# A helical minibinder against an L,D-transpeptidase domain

The starting design was a 63-residue minibinder that laid two helices across a patch of strands and adjoining loops on its target, an L,D-transpeptidase catalytic domain-containing protein from Actinomycetota.

Target sequence: MQTRLNQLGFFVSPDSSYGSNTFHAVMAFQKFYGLGRDGVAGPRTLNHINLVGRPNARSTRGRVIEVDLNRQVVMLVEGGYVHHVFNTSTGDASHRTPRGSFKIFRQINGLRISPLGKLWRPKYFNGGIALHGSPSVPAYAASHGCVRLTDPEINFLWGTPWGRIGTTVWVY

Starting binder: MTEYEKEEYESIKKDFRAYLKNKGKDLQILKGWAKMFKANPAFNPKDFTEKELAALRKAMPDL

Backbone model:
């Protein structure tokens, strides 16, 4: 299961038991392929993991972080090829994450504590709206506008070319 | 205006000035900065040089 999820681009450590990383990778898989979003690899989810092809991107050129608001996943895309898929939670109905094309313009390598929550290693792309680590990445949009990632997901992003100042963030 | 907003404003200014010092000129990046300043109630145009304001206003003329 973990190896197949990883081969498809879902962000999971291949060396652990069914822990938090596996839960979020399964949930991202379920989100992308339209299954129930419980983070549990039941029979239907396991069957799909063995049958589906790699996730497809909307962008075709360059290095793009795609934020899919309907599916609640983030994809790291280069040349139209989906390299990685993250579990995410974006702005709720009262605080919708704006659609559009943006660039990462500011980053903080540390914890930011705000009245609205804790932002782990934020990468800002649209005013005060950032991709950041959070202890809470539920099945649906639940933030005040930011793009929540798990701490392992944002930590990985910081180590890739997608995390650089100037990378395109496409929210759709 | 909260103490967080004042402290964040000082941090935003520092990081923006570093971007300009490194010859940053990308309009989409400058728009990100302009939106970040506009959203902070501590923002005051008098705190900036004419060059700094011109850079922000190139991306957001009504700032």

On the binder's first helix, Tyr4 lay against the target's Ser114 and Pro115, and Glu8 formed salt bridges with Arg106 and Arg112. The binder's Ser11 and Asp15 also engaged Arg106, while Asp26, in the following loop, paired with the target's Lys103. The second helix gathered Ile29, Trp33 and Met36 around the target's Phe105, flanked by hydrogen bonds from Gln28 and Lys35.

All structures and binding effects here are computational estimates, which only experiments could confirm. Each variant was made from the best design so far, the incumbent, and compared with it. Every change was in the binder, and residues numbered above 100 belong to the target.

## Glutamate in place of Trp33, valine in place of Met36

Both changes fell on the second helix, where Trp33 and Met36 packed against the target's Phe105 and Arg106, and Met36 also reached Tyr124 and Gly127. The variant ranked far worse, with no reliable placement on the target. A charge and a shortened side chain probably disrupted this hydrophobic cluster, though their effects could not be separated.

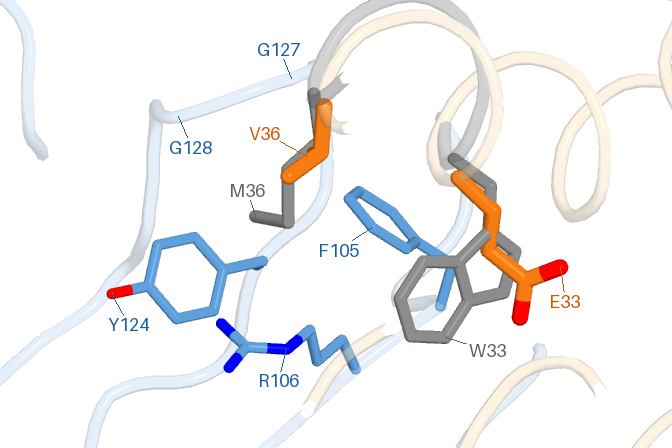
Glutamate at 33 and valine at 36 near Phe105, Arg106, Tyr124 and Gly127, with old side chains gray, new ones orange and target residues blue. Throughout, dashed lines are the polar contacts of just the one model drawn; some don't hold up in repeat predictions, and the text doesn't count them.

## Valine in place of Ile12

Ile12, on the first helix, only grazed the target's Arg106. With valine there, the modelled interface deteriorated sharply, and the binder had no dependable pose. So faint a contact did not explain so large an effect from losing a methyl group.

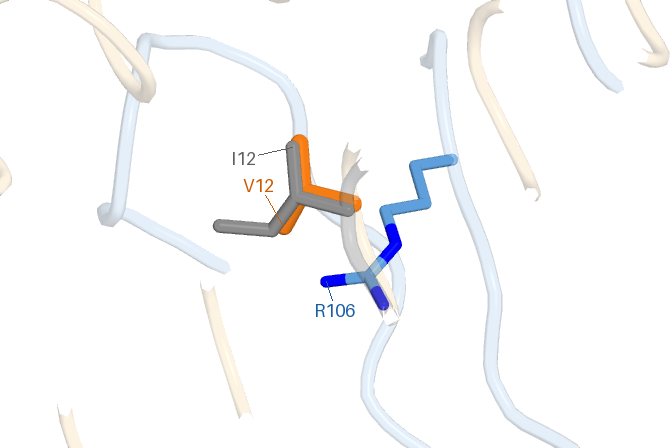
Valine at 12 beside Arg106, overlaid on the earlier design's pose.

## Asparagine in place of Met36

This change altered only the methionine lying among the target's Phe105, Arg106, Tyr124 and Gly127. The variant was expected to be a much weaker binder and could not be placed with confidence. A short polar amide probably could not fill a site suited to a long, flexible, nonpolar chain.

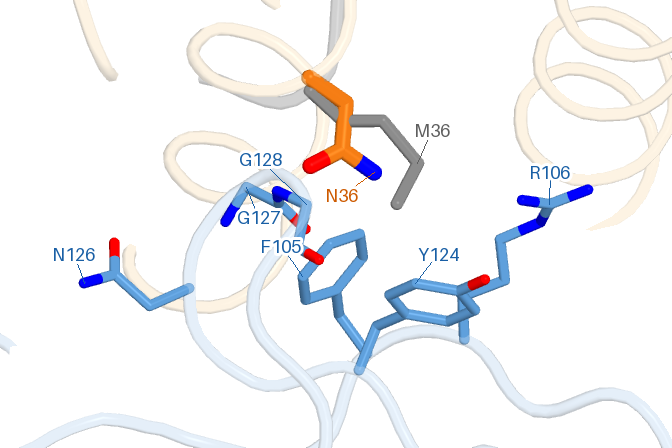
Asparagine at 36 near Phe105, Arg106, Tyr124 and Gly127, overlaid on the earlier pose.

## Valine in place of Trp33

The indole of Trp33 spanned the target's Phe105 and Arg106. The valine variant ranked worse. It still touched Phe105 but lost Arg106, and new contacts from the binder's Tyr4 and Glu7 to Arg112 did not make up the difference. Valine was apparently too small to cover both residues.

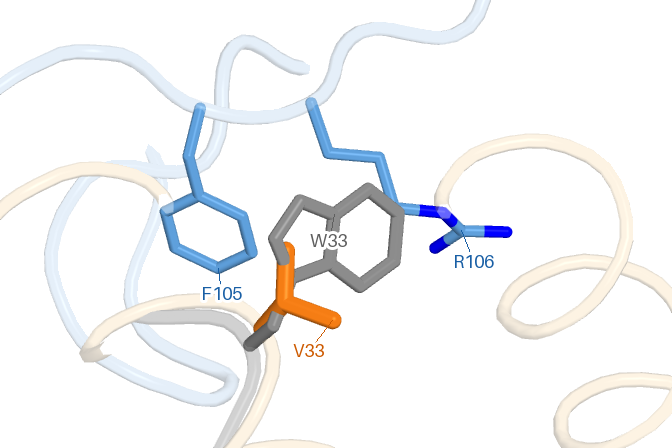
Valine at 33 with the target's Phe105 and Arg106.

## Leucine in place of Lys13

Lys13 sat on the first helix without any persistent contact with the target. The ranking hardly moved, and the starting design remained the incumbent. Leucine made no lasting contact either, consistent with a position outside the interface.

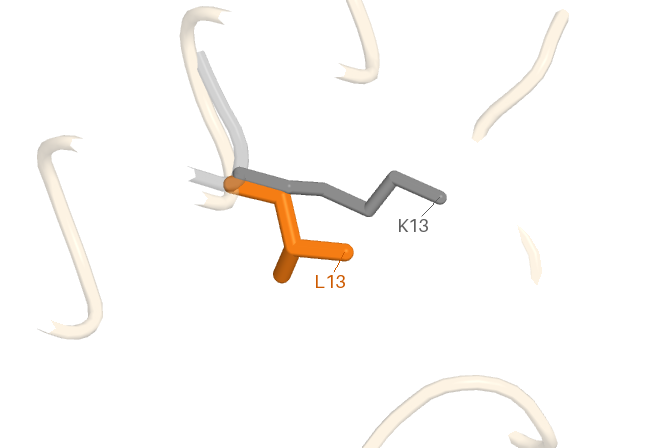
Leucine at 13, with no target residue near enough to show.

## Glutamate in place of Tyr4

Near the start of the first helix, Tyr4 rested on the target's Ser114 and Pro115. The modelled interface deteriorated badly with glutamate, leaving no credible pose. Aromatic rings stack well on proline, and a carboxylate probably could not replace that packing, even with Arg112 nearby.

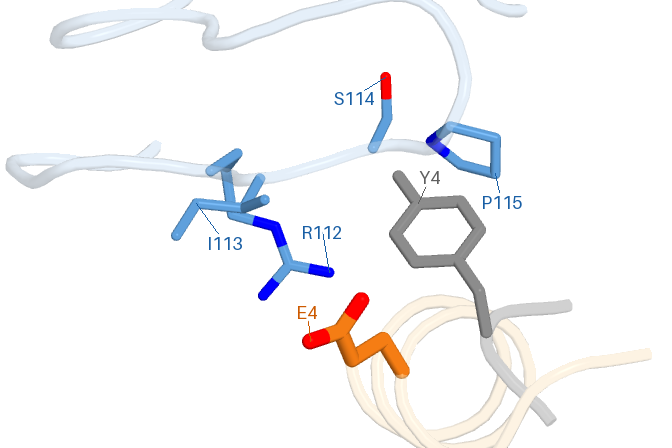
Glutamate at 4 near Arg112, Ser114 and Pro115, overlaid on the earlier pose.

## Tryptophan in place of Ser11

The small hydroxyl of Ser11 hydrogen-bonded to the target's Arg106. This variant ranked far worse, and its position on the target was uncertain. Tryptophan removed the hydroxyl and probably crowded the arginine.

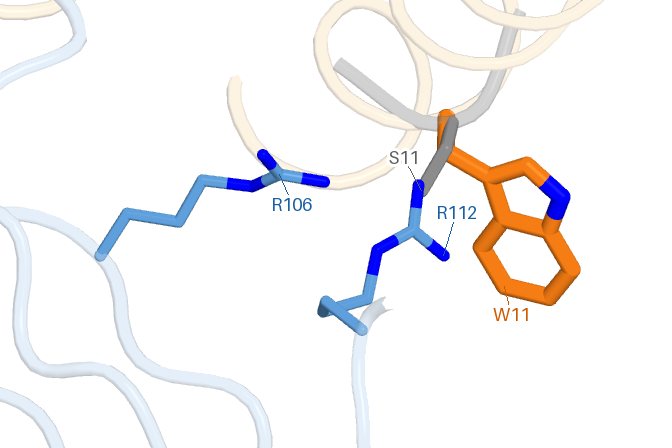
Tryptophan at 11 near Arg106 and Arg112, overlaid on the earlier pose.

## Phenylalanine in place of Trp33

Here a single ring replaced the indole that lay on the target's Phe105 and Arg106. The modelled interface improved, and the variant became the incumbent. Phenylalanine touched the same residues, so the contacts alone did not explain the gain. It may have fitted more comfortably than tryptophan while keeping the reach that valine lacked.

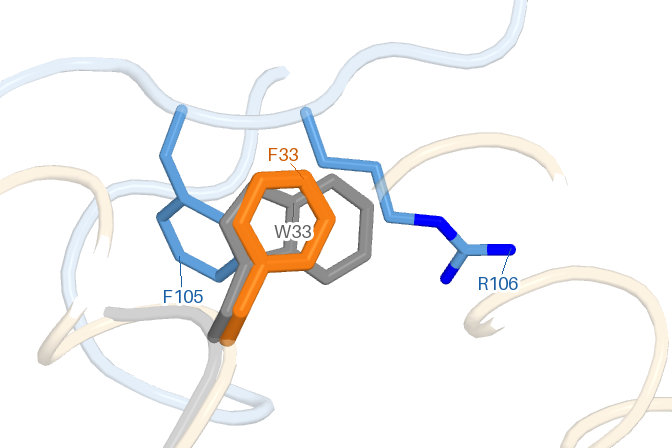
Phenylalanine at 33 with the target's Phe105 and Arg106.

## Tryptophan in place of Glu8

Glu8, on the first helix, was salt-bridged to the target's Arg106 and Arg112. A much weaker binder was expected from this change, and no convincing pose emerged. Losing the negative charge and adding bulk between the arginines could both have contributed.

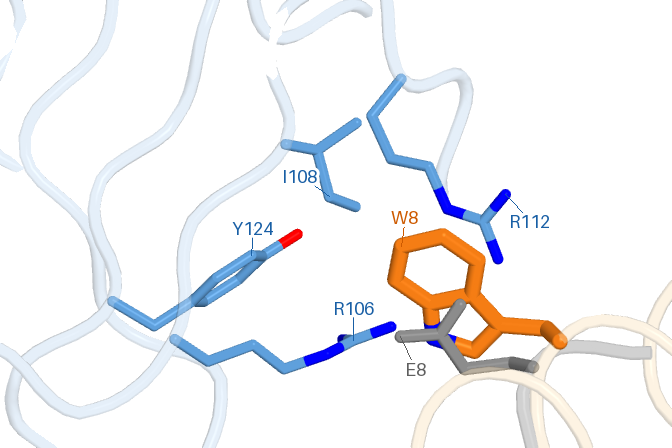
Tryptophan at 8 near Arg106, Arg112 and Tyr124, overlaid on the earlier pose.

## Glycine in place of Lys23, leucine in place of Gln28

Lys23 lay in the binder's loop with no regular target contact. Gln28, on the second helix, hydrogen-bonded to the backbone of the target's Ser101 and packed against Lys103. The variant ranked better, and both changes were carried forward. Leucine gave up the hydrogen bond but stayed against Lys103, while glycine remained clear of the target. Leucine may have suited the lysine's aliphatic stem, or glycine may have eased the loop, but neither could be credited alone.

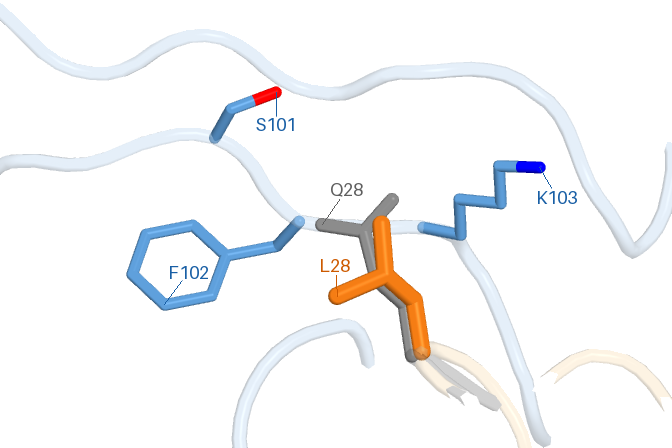
Leucine at 28 with the target's Ser101, Phe102 and Lys103.

## Lysine in place of Glu7, alanine in place of Leu28

In the incumbent, Glu7 on the first helix had no stable partner on the target, and Leu28 leaned on Lys103. The modelled interface was essentially unchanged, so neither change was kept. Lys7 found no partner, and alanine still touched Lys103. Unless the changes offset each other, position 28 did not need leucine's bulk.

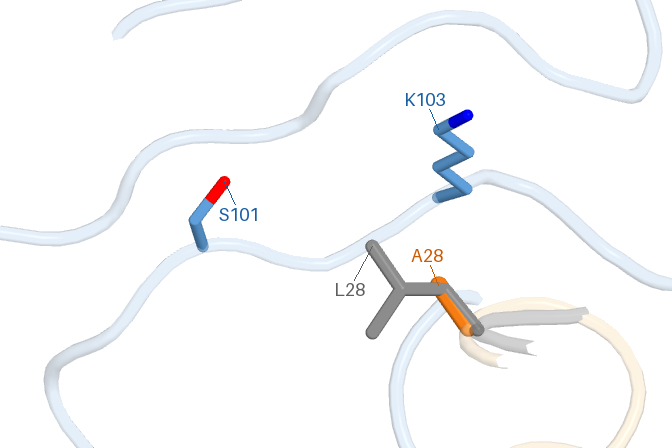
Alanine at 28 with the target's Ser101 and Lys103.

## Tryptophan in place of both Ile12 and Met36

Ile12 brushed the target's Arg106, while Met36 lay against Phe105, Arg106, Tyr124 and Gly127. The double tryptophan ranked far worse. Trp12 now packed on Phe105, Arg106 and Tyr124, Trp36 retained only Gly127, and the binder's Glu8 lost its salt bridge to Arg106. The two large rings seemed to compete for the space methionine had filled.

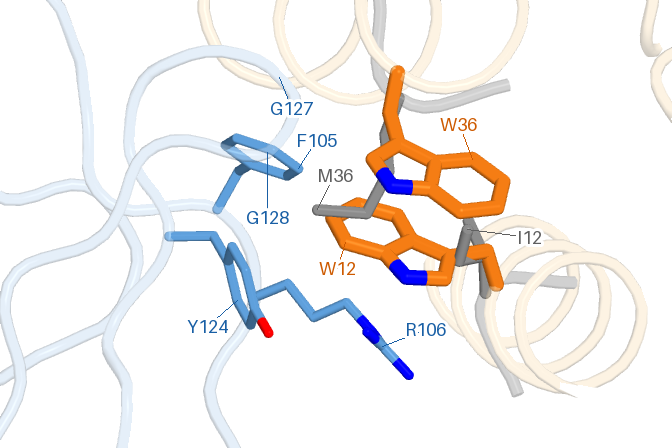
Tryptophans at 12 and 36 with Phe105, Arg106, Tyr124 and Gly127.

## Tyrosine in place of Phe33

This change added a hydroxyl to the ring packed on the target's Phe105 and Arg106. The variant ranked about level with the incumbent, and phenylalanine stayed. Tyrosine kept the packing and added a hydrogen bond to the Phe105 backbone, whose benefit may have been cancelled by the cost of taking the hydroxyl out of water.

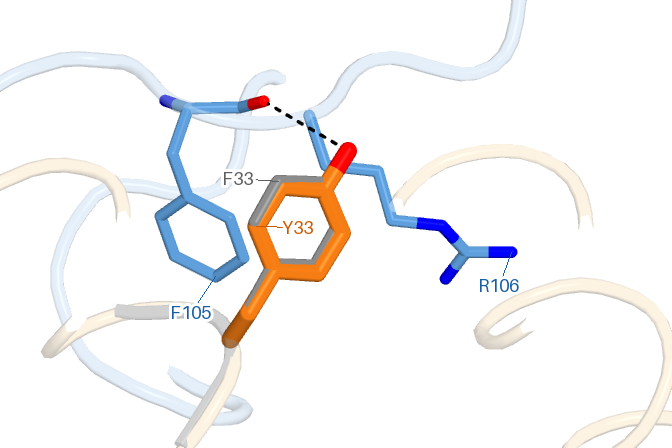
Tyrosine at 33 with the target's Phe105 and Arg106.

## Tyrosine in place of Lys35

From the second helix, Lys35 donated a hydrogen bond to the target's Asn126. The tyrosine variant was expected to be a weaker binder. Its ring only skimmed Asn126 and Gly127, suggesting that a flexible donor served this polar edge better than a rigid aromatic group.

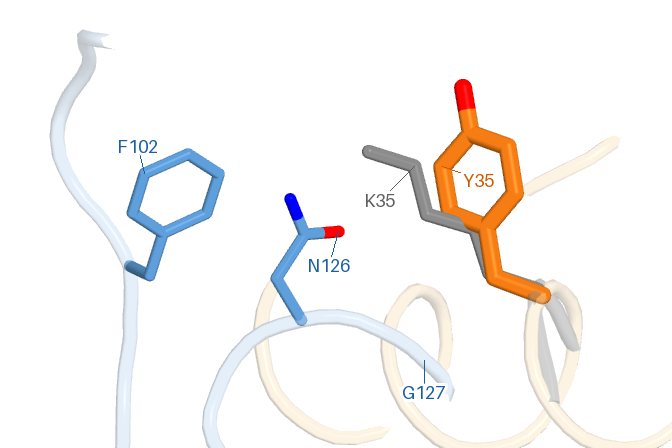
Tyrosine at 35 with the target's Phe102, Asn126 and Gly127.

## Lysine in place of Tyr4, leucine in place of Glu8

By this stage Tyr4 packed on the target's Arg112 as well as Ser114 and Pro115, and Glu8 still paired with Arg106 and Arg112. The modelled interface deteriorated severely, and no trustworthy pose remained. Together the changes removed a ring and an acid and put a positive charge near the arginines, any of which could have hurt.

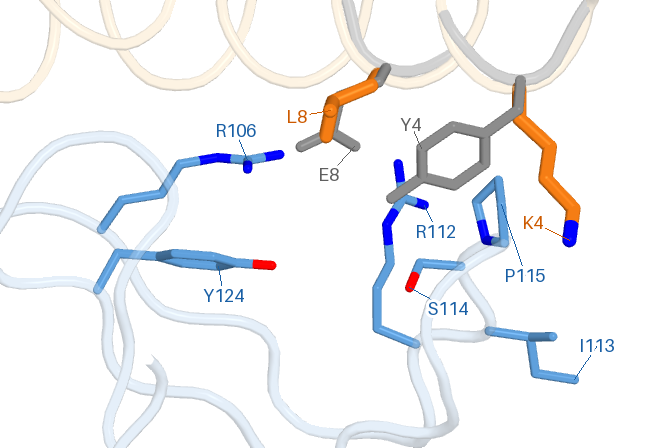
Lysine at 4 and leucine at 8 near Arg106, Arg112, Ser114 and Pro115, overlaid on the earlier pose.

## Glycine in place of Ala39

Ala39, farther along the second helix, had no sustained contact with the target. Glycine left the ranking much as it was and was not adopted. It too stayed off the target, and any loss of helix stability did not show in the outcome.

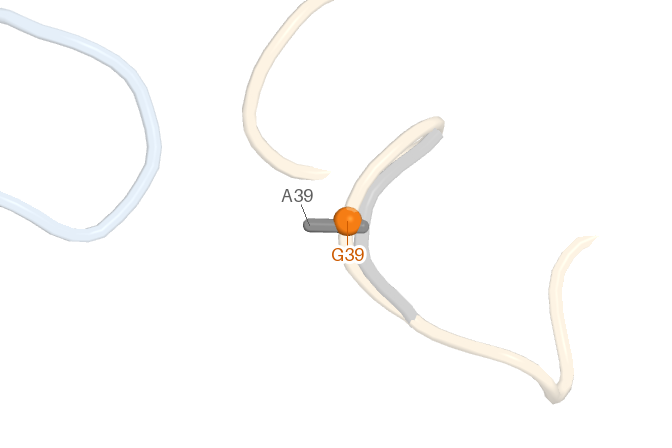
Glycine at 39, with no target residue near enough to show.

## Valine in place of Ile12, with Gly23, Leu28 and Phe33 present

Ile12 still made only a glancing contact with the target's Arg106. This time the valine variant ranked better and became the incumbent. Val12 packed against Arg106 and the binder's Tyr4 gained a hydrogen bond to Arg112, although Glu8 lost its salt bridge to Arg106.

The same change had fared very badly in the starting design, so its effect apparently depended on the surrounding sequence. Phe33, which also bordered Arg106, might have let the helices settle differently, but the contacts did not establish why the result reversed.

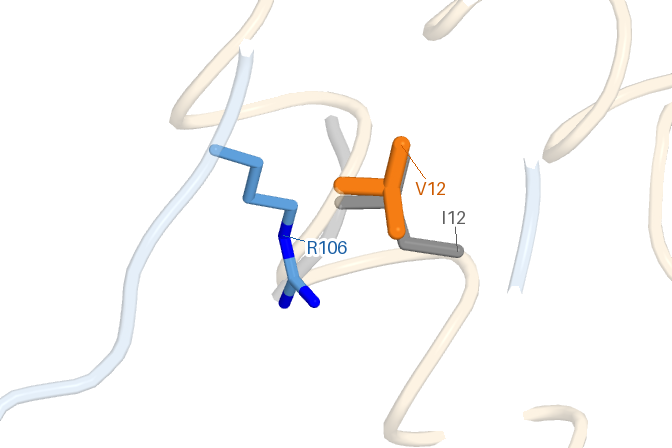
Valine at 12 with the target's Arg106.

## Aspartate in place of Glu8, glycine in place of Asp15

Glu8 now paired only with the target's Arg112, while Asp15, farther along the first helix, packed against Arg106 and formed a salt bridge with it. The variant was expected to be a far weaker binder and had no well-defined pose. Aspartate may have been too short to reach Arg112, and glycine removed a partner of Arg106 and could have loosened the helix. Their shares of the loss were unknown.

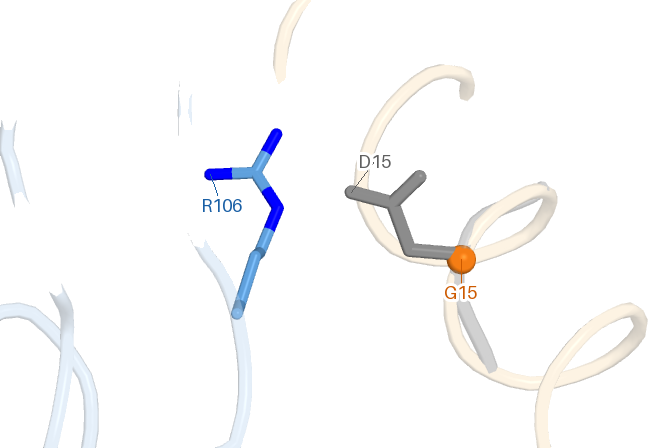
Glycine at 15 near Arg106, overlaid on the earlier pose.

## Phenylalanine in place of Tyr4, isoleucine in place of Leu28

Tyr4 hydrogen-bonded to the target's Arg112 and packed on it, Ser114 and Pro115, while Leu28 touched Lys103. The modelled interface held about steady, and the incumbent was retained. Phe4 preserved the packing without the hydrogen bond, Ile28 touched Phe102 as well as Lys103, and the binder's Met36 lost contact with Arg106. The ring at position 4 seemed to matter more than its hydroxyl, though the paired change could have masked a cost.

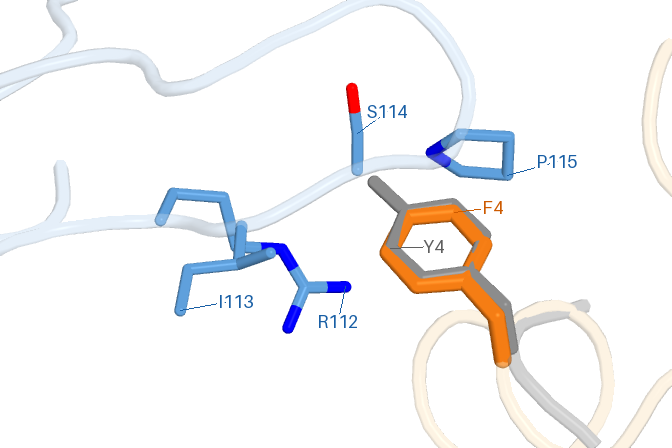
Phenylalanine at 4 with the target's Arg112, Ser114 and Pro115.

## The resulting design

The best design carried valine in place of Ile12, glycine in place of Lys23, leucine in place of Gln28 and phenylalanine in place of Trp33. It ranked far better than the start, with a confidently predicted interface. In its model, Phe33 packed only on the target's Phe105, and the binder's Glu7 joined Glu8 in pairing with Arg112.

Final binder: MTEYEKEEYESVKKDFRAYLKNGGKDLLILKGFAKMFKANPAFNPKDFTEKELAALRKAMPDL

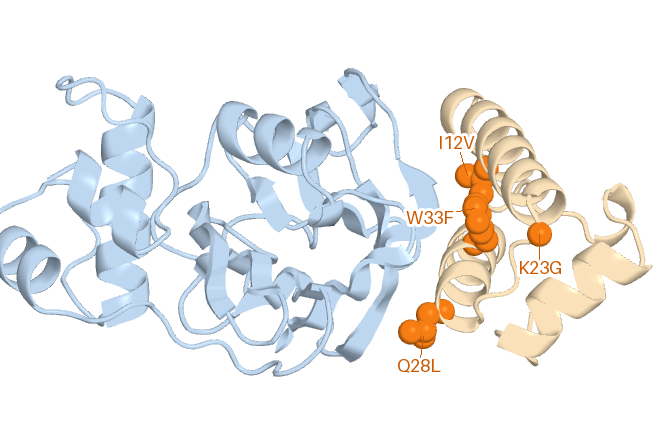
The final complex, with the target pale blue, the binder pale orange and the side chains that differ from the start as orange spheres.

## What this target wants from a binder

The predictions favored a closely fitted hydrophobic cluster over the target's Phe105. That meant phenylalanine or tyrosine at binder position 33, where tryptophan did less well and valine worse still, and methionine at 36 reaching toward Tyr124 and Gly127. Every variant that replaced this methionine fared badly. The binder's Ile29 completed the cluster but was never varied.

Around the target's Arg106 and Arg112, the predictions favored acidic and small polar partners: glutamate at 8, serine at 11 and probably aspartate at 15, which was never changed alone. The binder's Asp26, also untested, similarly paired with Lys103. Valine at 12 helped only in the later background.

At the edges, the models preferred an aromatic ring at 4 against the target's Pro115, and lysine over tyrosine at 35 for Asn126. Position 28 accepted several nonpolar side chains, and positions 13 and 39 tolerated the changes tried. The predictions argued against a charge at 4, short or polar replacements at 36, stripping the acids that face the arginines, and forcing tryptophan into the space around Arg106.